Mutating a nanobody against an Fe2OG dioxygenase domain-containing protein

The target is an Fe2OG dioxygenase domain-containing protein from Boreoeutheria.

Target sequence: HRDVRQKVQLAIAQAFGISASSLYLTKPTFFSRINSTEARTAHDEYWHAHVDKVTYGSFDYTSLLYLSDYLDDFGGGRFVFMEEGANKTVEPRAGRVSFFTSGSENLHRVERVHWGTRYAVTIAFTCNPDHSIADPAFT

Starting nanobody (the binder), numbered sequentially like the target: QVQLVESGGGLVQVGGSLRLSCVVSGSYFETAELGWYRQAPGKRREMVADINLLDITNYAGSVKGRFTISRDNAKKTSYLQMNNVKPEDTGVYYCRLTFLNTYWGQGTQVTVSS

Here is the predicted structure of the unmutated complex.
């Protein structure tokens, strides 16, 4: 985790033209597991469009490390950036990483998973040191 | 502004080896997913190999164990090492960079002769 976090942090800094020292981990890194089970709460309805800054508050940059393969391990479950006129999709594949700014410019959703199980890790960063957390002890 | 230039293609005998290079100018080399694709005459362009910022690689089944993708961040260069080449490896090889958008090179011809 620490090595992956450092690489993603540097990549975000380079891609968006900011100092890596201005980025801090925020919220514990969390593991997501999504299958075709019927939704049990409003939070189980992950397929609705959302903005990470609105949902999580402290996120300025979101990254996803995918841990399972679209069409081999599960069906549906692609990541969709909601753009006027056309959507852009990311097909999960074990080891694939995507990252983006957490604001309203990146409204997105995850397609409903119809079979199998989708695994991913979210690593999020903030520019506000008051929202920072320490690295986890290991990955 | 991102430009990709392939080199290293040419004629190679069956069972031989060839190394393709892709020099990237502009931004995003270290952060992007880098790939090699190929297209044989009359066929669709197909994925051969890719590598991401974490150095995690993926290969088409037809080339696994024979081809190796790598990158050199200092030279902003992606490499495809082709070993034990077969006639079906003949085609135009394209370098790809994906970060937000997808960028392609012009391609380099690889011809495998018996």
């Amino acid at each position: 985790h620490r090595d992956v976090r450092q690489k993603v942090q540097l990549a975000i800094a380079q891609a968006f033209g900011i100092s890596a020292s201005s980025l801090y981990l925020t919220k514990p890194t969390f593991f997501s597991r999504i299958n075709s089970t019927e939704a049990r709460t409003a939070h189980d309805e992950y397929w609705h469009a959302h903005v990470d800054k609105v949902t999580y508050g402290s996120f300025d940059y979101t990254s996803l490390l995918y841990l399972s393969d679209y069409l081999d391990d599960f069906g549906g479950g692609r990541f969709v950036f909601m753009e006027e006129g056309a959507n852009k999709t990311v097909e999960p594949r074990a080891g694939r990483v995507s990252f983006f700014t957490s604001g309203s410019e990146n409204l997105h959703r995850v397609e409903r998973v119809h079979w199998g199980t989708r695994y991913a890790v979210t690593i999020a960063f903030t520019c506000n040191p008051d929202h920072s957390i320490a690295d986890p002890a290991f990955t | 502004q991102v430009q990709l230039v392939e080199s290293g293609g040419g004629l190679v005998q069956v069972g031989g080896s060839l190394r393709l290079s892709c020099v990237v100018s502009g931004s995003y080399f270290e952060t992007a997913e880098l790939g090699w694709y190929r297209q044989a005459p009359g066929k669709r362009r197909e994925m051969v190999a890719d590598i991401n910022l974490l150095d995690i690689t993926n290969y088409a089944g037809s080339v696994k164990g024979r081809f190796t993708i790598s990158r050199d961040n200092a030279k902003k260069t992606s490499y495809l090492q082709m070993n034990n080449v077969k006639p079906e490896d003949t085609g135009v090889y394209y370098c790809r960079l994906t970060f937000l958008n997808t960028y392609w090179g012009q391609g380099t011809q690889v011809t495998v002769s018996s």

All structures and changes in binding described here are computed, not measured.

Trial 1. The mutation is valine in place of Asn101, a residue in the binder's CDR3 loop that only grazes target Lys88. The predicted verdict on this variant is an equivalent binder, so the starting design remains the parent, the best design so far. Val101 has no lasting contact with the target, and the asparagine probably had little to lose.

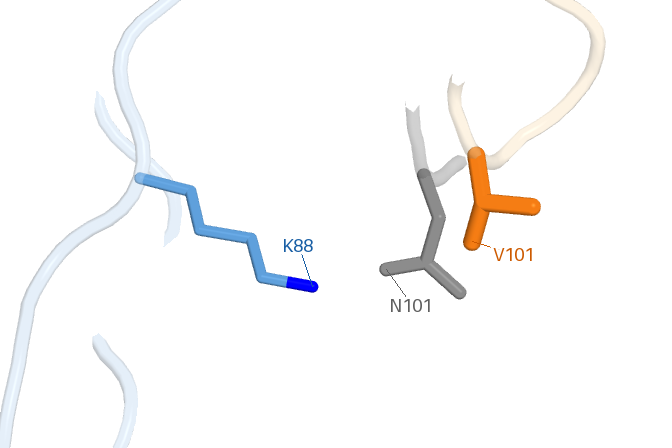
Valine in place of Asn101 near target Lys88, with the old side chain gray, the new one orange and target residues blue. Here and below, any dashes link polar atoms that lie close in one sampled model; a bond that most other predictions lack is treated as absent in the text.

Trial 2. Proline goes in place of binder Phe99, a CDR3 residue resting against target Ala15 and the target's own Phe99. Placed in the parent, it leaves predicted binding where it was and is not kept. Pro99 still touches target Phe99, and binder Leu100 now meets both target residues, while binder Glu33 loses its salt bridge to target Arg93. The neighboring leucine may make up for the missing aromatic ring.

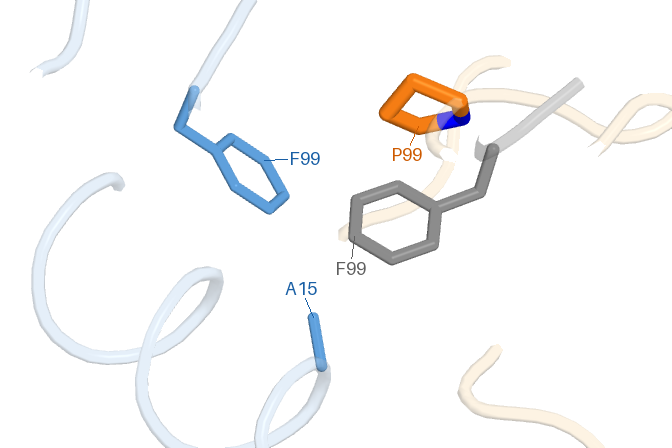
Proline in place of binder Phe99, with target Ala15 and Phe99.

Trial 3. Two mutations come together: isoleucine in place of Thr31 in CDR1, and phenylalanine in place of Leu53 in CDR2. The threonine lies against target Ala11 and Gln14, the leucine against target Val97. Predicted binding improves, and the double mutant becomes the parent. Ile31 keeps the threonine's partners and adds target Ala15. Phe53 spans target Lys7, Val8 and Ala11 on the helix and Val97 and Phe99 on the strand, though binder Leu54 loses touch with target Val4. Fuller coverage of this largely nonpolar patch is the likely reason, but the credit cannot be divided between the mutations.

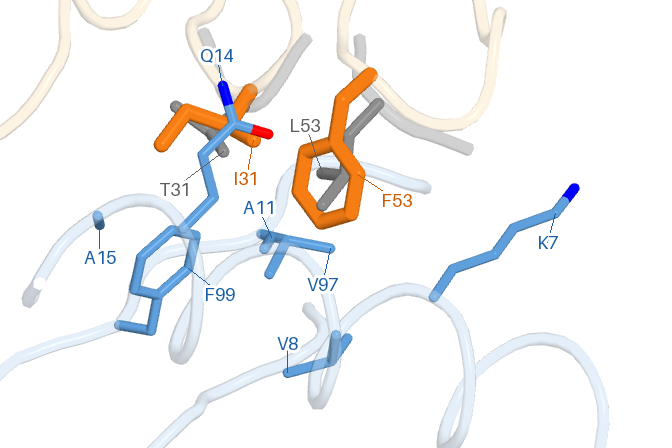
Isoleucine in place of Thr31 and phenylalanine in place of Leu53, with target Lys7, Val8, Ala11, Gln14, Ala15, Val97 and Phe99.

Trial 4. Isoleucine goes in place of Tyr28, a CDR1 residue in faint contact with target Ala15. This is probably a neutral change for modelled binding, and the parent stands. Ile28 makes no consistent contact, which suggests that the position is too peripheral for this swap to matter.

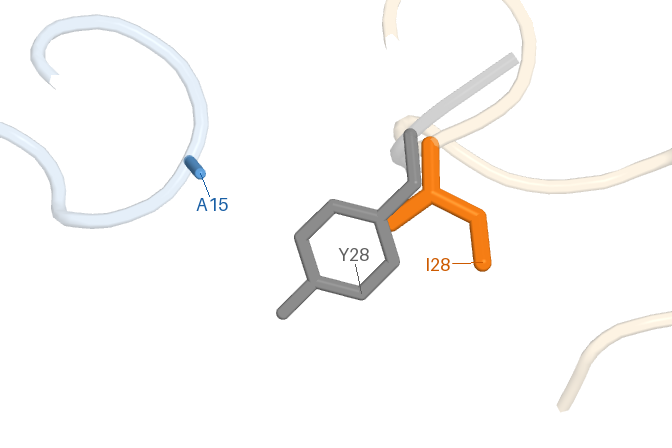
Isoleucine in place of Tyr28, near target Ala15.

Trial 5. The mutation is tryptophan in place of Asn58, which sits in CDR2 against target Arg93. The predicted verdict is an improved binder, and Trp58 is carried forward. It lies along target Arg93, Gly95 and Arg96 and forms a hydrogen bond to the backbone of target Ala94. A broad indole ring suits arginine side chains and the exposed backbone at a glycine, and its NH can donate a hydrogen bond. That combination probably explains the gain.

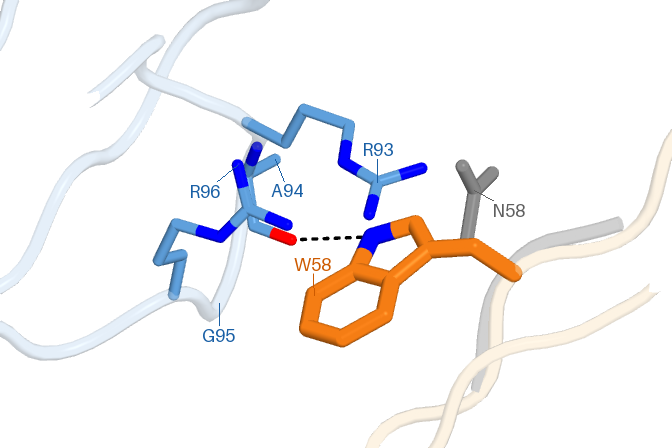
Tryptophan in place of Asn58, with target Arg93, Ala94, Gly95 and Arg96.

Trial 6. Aspartate goes in place of Glu30, a CDR1 residue hydrogen-bonded to target Gln14. The mutation leaves computed binding unmoved and is set aside. The shorter Asp30 only brushes Gln14, so the hydrogen bond appears to be worth little.

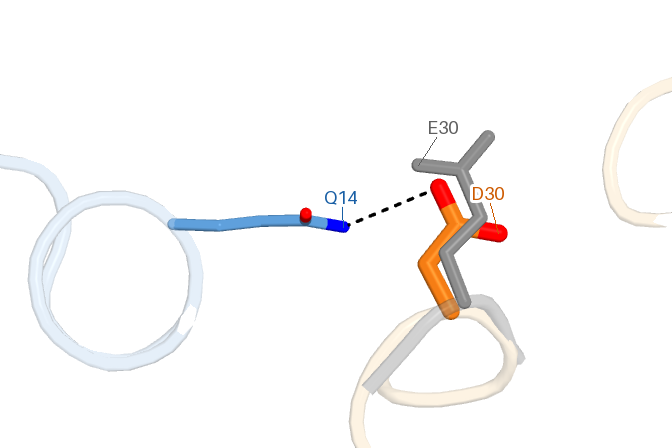
Aspartate in place of Glu30, beside target Gln14.

Trial 7. Glutamate goes in place of Asp50, which forms a salt bridge from CDR2 to target Arg93. Predicted binding holds steady, and the parent keeps Asp50. The longer Glu50 pairs with target Arg96 instead. Either the two pairings are of similar value or neither contributes much.

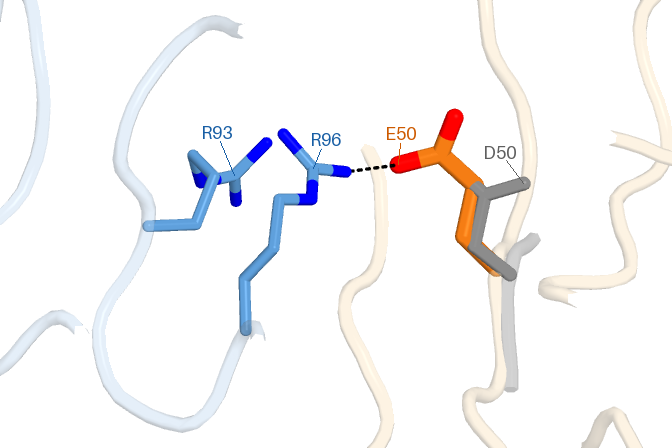
Glutamate in place of Asp50, with target Arg93 and Arg96.

Trial 8. The mutation is tryptophan in place of Glu33, the CDR1 residue that forms salt bridges with target Arg93 and Arg96. The variant is predicted to be a far worse binder and is discarded. No reliable bound arrangement emerges, so its contacts cannot be read. Removing the negative charge beside these arginines and inserting a bulky ring could each do harm, and this trial does not separate them.

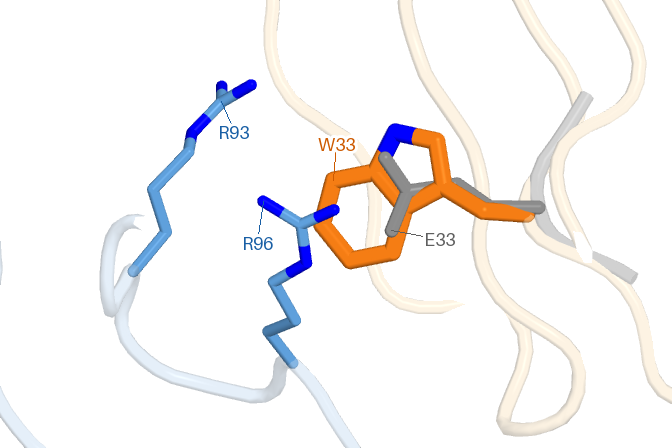
Tryptophan in place of Glu33, with target Arg93 and Arg96.

Trial 9. Proline goes in place of binder Asp50, the salt-bridge partner of target Arg93. The predicted verdict is an equivalent binder, and the parent is unchanged. Pro50 carries no charge and makes only glancing contact with target Arg96. The salt bridge from this position therefore looks dispensable, perhaps because binder Glu33 already supplies an acid nearby.

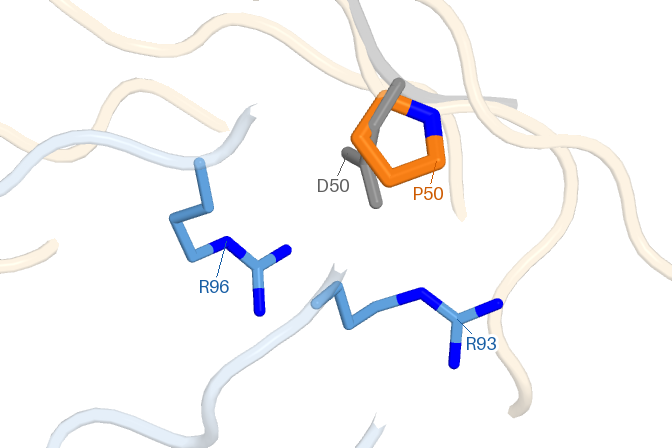
Proline in place of Asp50, with target Arg93 and Arg96.

Trial 10. Tryptophan goes in place of Leu54, a CDR2 residue nestled against target Lys7 and Val97. Placed in the parent, it shifts predicted binding sharply for the worse and is dropped. Trp54 keeps those partners and also reaches target Val4 and Leu65, but binder Phe53 loses contact with target Val8. The contacts alone do not explain so large a fall. One possibility is that the double ring is too big here and unseats its neighbor.

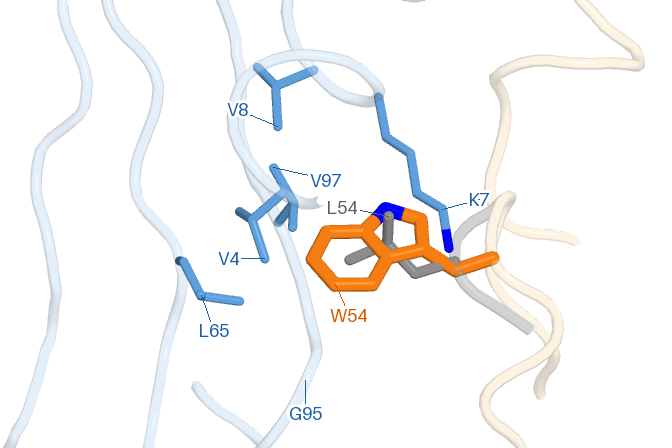
Tryptophan in place of Leu54, with target Val4, Lys7, Val8, Leu65, Gly95 and Val97.

Trial 11. The mutation is tyrosine in place of the same Leu54, which touches target Lys7 and Val97. Modelled binding is steady, so the leucine stays. Tyr54 retains both contacts, adds target Val4 and hydrogen-bonds to the backbone of target Gly95. The site seems to have room for a single ring, although the added contacts bring no evident benefit.

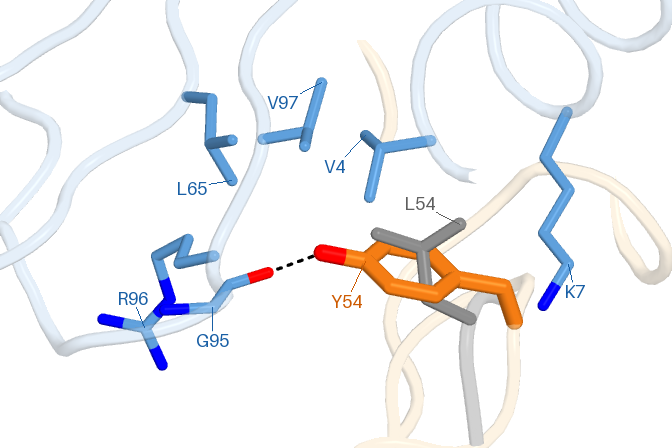
Tyrosine in place of Leu54, with target Val4, Lys7, Leu65, Gly95, Arg96 and Val97.

Trial 12. Serine goes in place of binder Glu30, the hydrogen-bond partner of target Gln14. The prediction marks this as a probably neutral change, and it is not adopted. Ser30 makes a hydrogen bond to Gln14 too. Taken with the aspartate result, this suggests that neither the charge nor the bond is essential here.

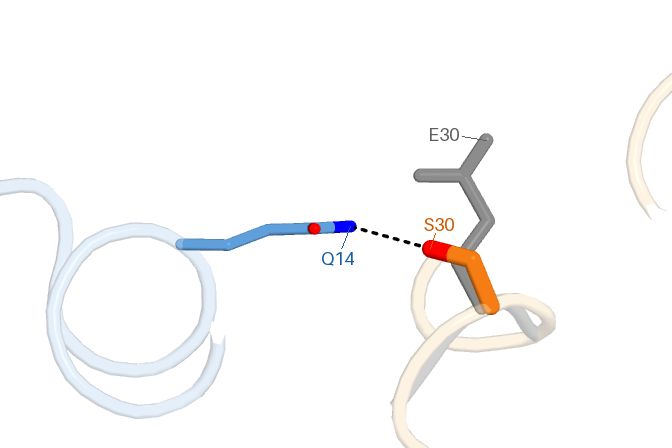
Serine in place of Glu30, beside target Gln14.

Trial 13. Arginine goes in place of binder Phe99, which contacts target Ala15 and Phe99. The predicted verdict is an improved binder, and this variant becomes the parent. Arg99 gives up Ala15 but stays against target Phe99 and forms a hydrogen bond to that residue's backbone. Its long side chain can lie along a nonpolar surface while its tip reaches a polar group. The backbone bond, which neither phenylalanine nor proline makes here, is the likely advantage.

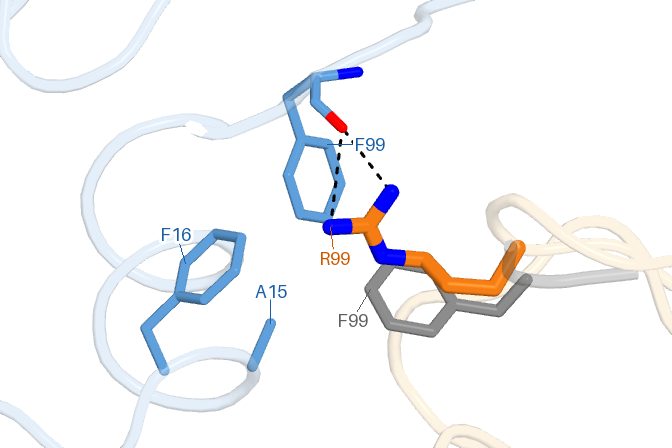
Arginine in place of binder Phe99, with target Ala15, Phe16 and Phe99.

Trial 14. The mutation is aspartate in place of Tyr59, a CDR2 residue with no persistent target contact. It leaves predicted binding as it was, and the parent stands. Asp59 does not engage the target either, and is presumably too distant for its charge to help.

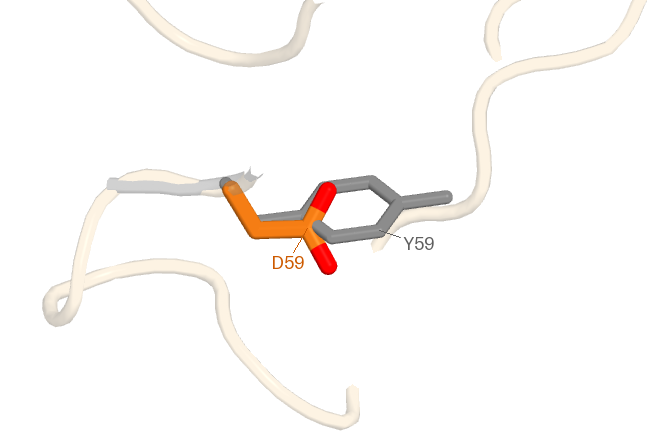
Aspartate in place of Tyr59, with no target residue near enough to draw.

Trial 15. Alanine goes in place of Asp50 and histidine in place of Ile56, both in CDR2. The aspartate pairs with target Arg93, and the isoleucine covers target Gly95. Computed binding is steady, and neither mutation is kept. Ala50 loses hold of the target, while His56 stays on Gly95 and hydrogen-bonds to the backbone of target Ala94. A loss and a gain might cancel, or both might be minor.

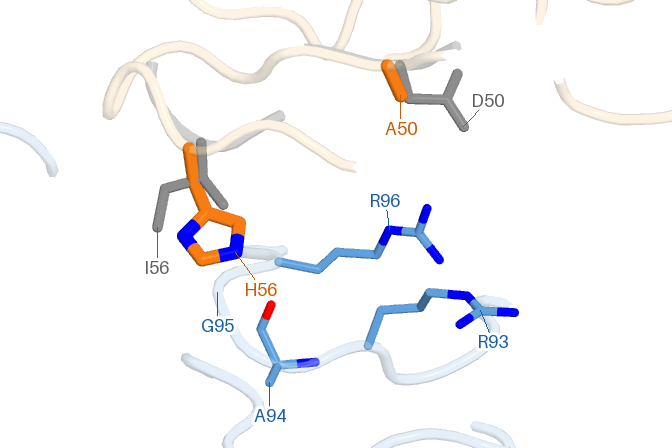
Alanine in place of Asp50 and histidine in place of Ile56, with target Arg93, Ala94, Gly95 and Arg96.

Trial 16. Histidine goes in place of binder Ile56 alone, over target Gly95. This is probably a neutral change for predicted binding, and Ile56 remains. His56 covers Gly95 but shows no bond to Ala94 this time. Since histidine offers no gain alone, the alanine at position 50 in the previous trial probably cost little.

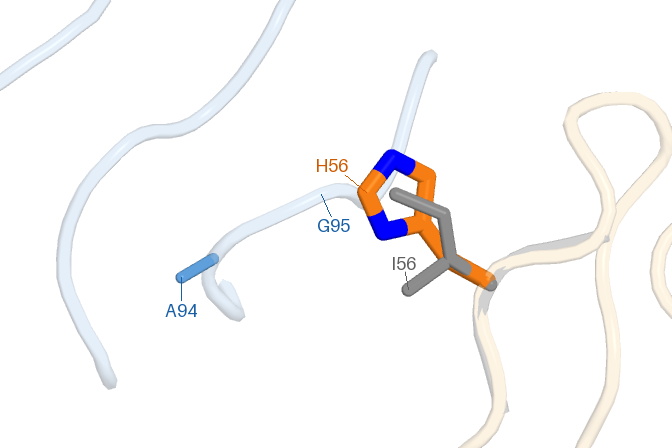
Histidine in place of Ile56, with target Ala94 and Gly95.

Trial 17. Histidine in place of Ile56 is paired with serine in place of Thr102. The isoleucine rests on target Gly95, and the threonine, in CDR3, has no regular partner on the target. The predicted verdict is an equivalent binder, so the parent is retained. His56 touches Gly95 and bonds to the backbone of target Ala94, while Ser102 stays out of contact. The histidine variants fare alike with or without that bond, so it seems to add little.

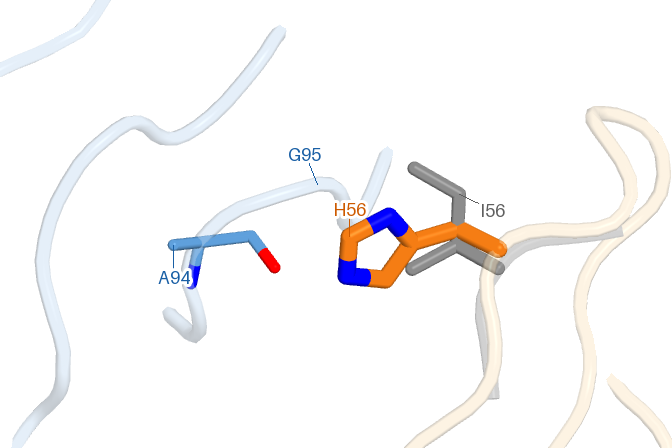
Histidine in place of Ile56, shown with target Ala94 and Gly95.

Trial 18. Threonine goes in place of binder Trp58, which lies along target Arg93, Gly95 and Arg96 and bonds to the backbone of Ala94. The mutation shifts predicted binding strongly for the worse and is rejected. Thr58 has no stable contact, and the binder settles in a different position. Binder Glu30 trades target Gln14 for close contact and a salt bridge with target Lys7, binder Glu33 presses against target Arg96, and binder Ile31 loses target Gln14 and Ala15. The tryptophan apparently helps hold the whole interface in place.

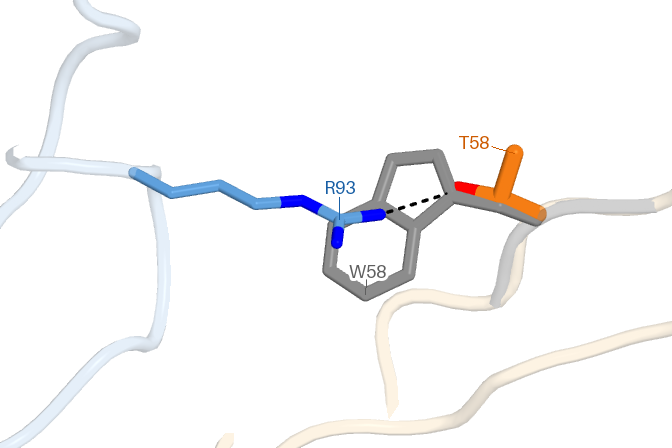
Threonine in place of Trp58 near target Arg93, with the old binder laid onto the new pose.

The best design overall is the parent from trial 13, carrying Ile31, Phe53, Trp58 and Arg99. It is predicted to bind far better than the starting nanobody, with moderate confidence in the modelled interface.

Final sequence: QVQLVESGGGLVQVGGSLRLSCVVSGSYFEIAELGWYRQAPGKRREMVADINFLDITWYAGSVKGRFTISRDNAKKTSYLQMNNVKPEDTGVYYCRLTRLNTYWGQGTQVTVSS

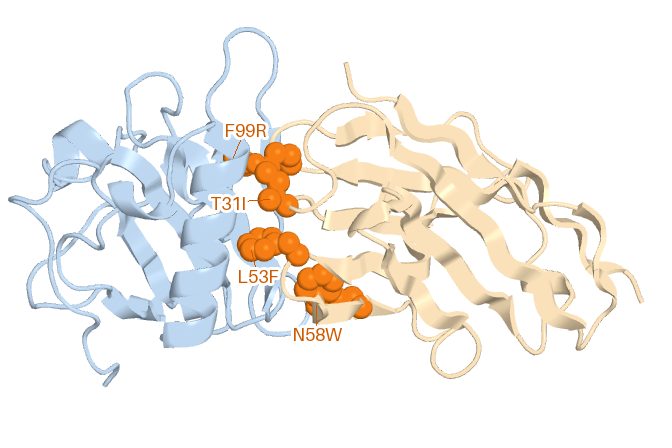
The whole final complex, with the target pale blue, the binder pale orange and the side chains that differ from the start as orange spheres.

Against this target, the predictions favor nonpolar side chains on the patch formed by target Val8, Ala11, Ala15, Val97 and Phe99. Binder Ile31 and Phe53, tested only as a pair, cover it. They also favor tryptophan at binder position 58, lying along target Arg93 to Arg96, and arginine at binder position 99, reaching the backbone of target Phe99. Glutamate is worth keeping at binder position 33, where it pairs with target Arg96 in the final model, although only tryptophan was tried in its place.

Binder position 54 accepts leucine or tyrosine, and position 56 isoleucine or histidine. Positions 28, 30, 50, 59, 101 and 102 tolerate the substitutions tried, with no predicted gain. The changes to avoid are tryptophan at binder position 33 or 54 and a small residue such as threonine at 58. Added contacts do not guarantee better predicted binding: the models favor side chains that fit the nonpolar patch and the arginine-bearing stretch without disturbing their neighbors.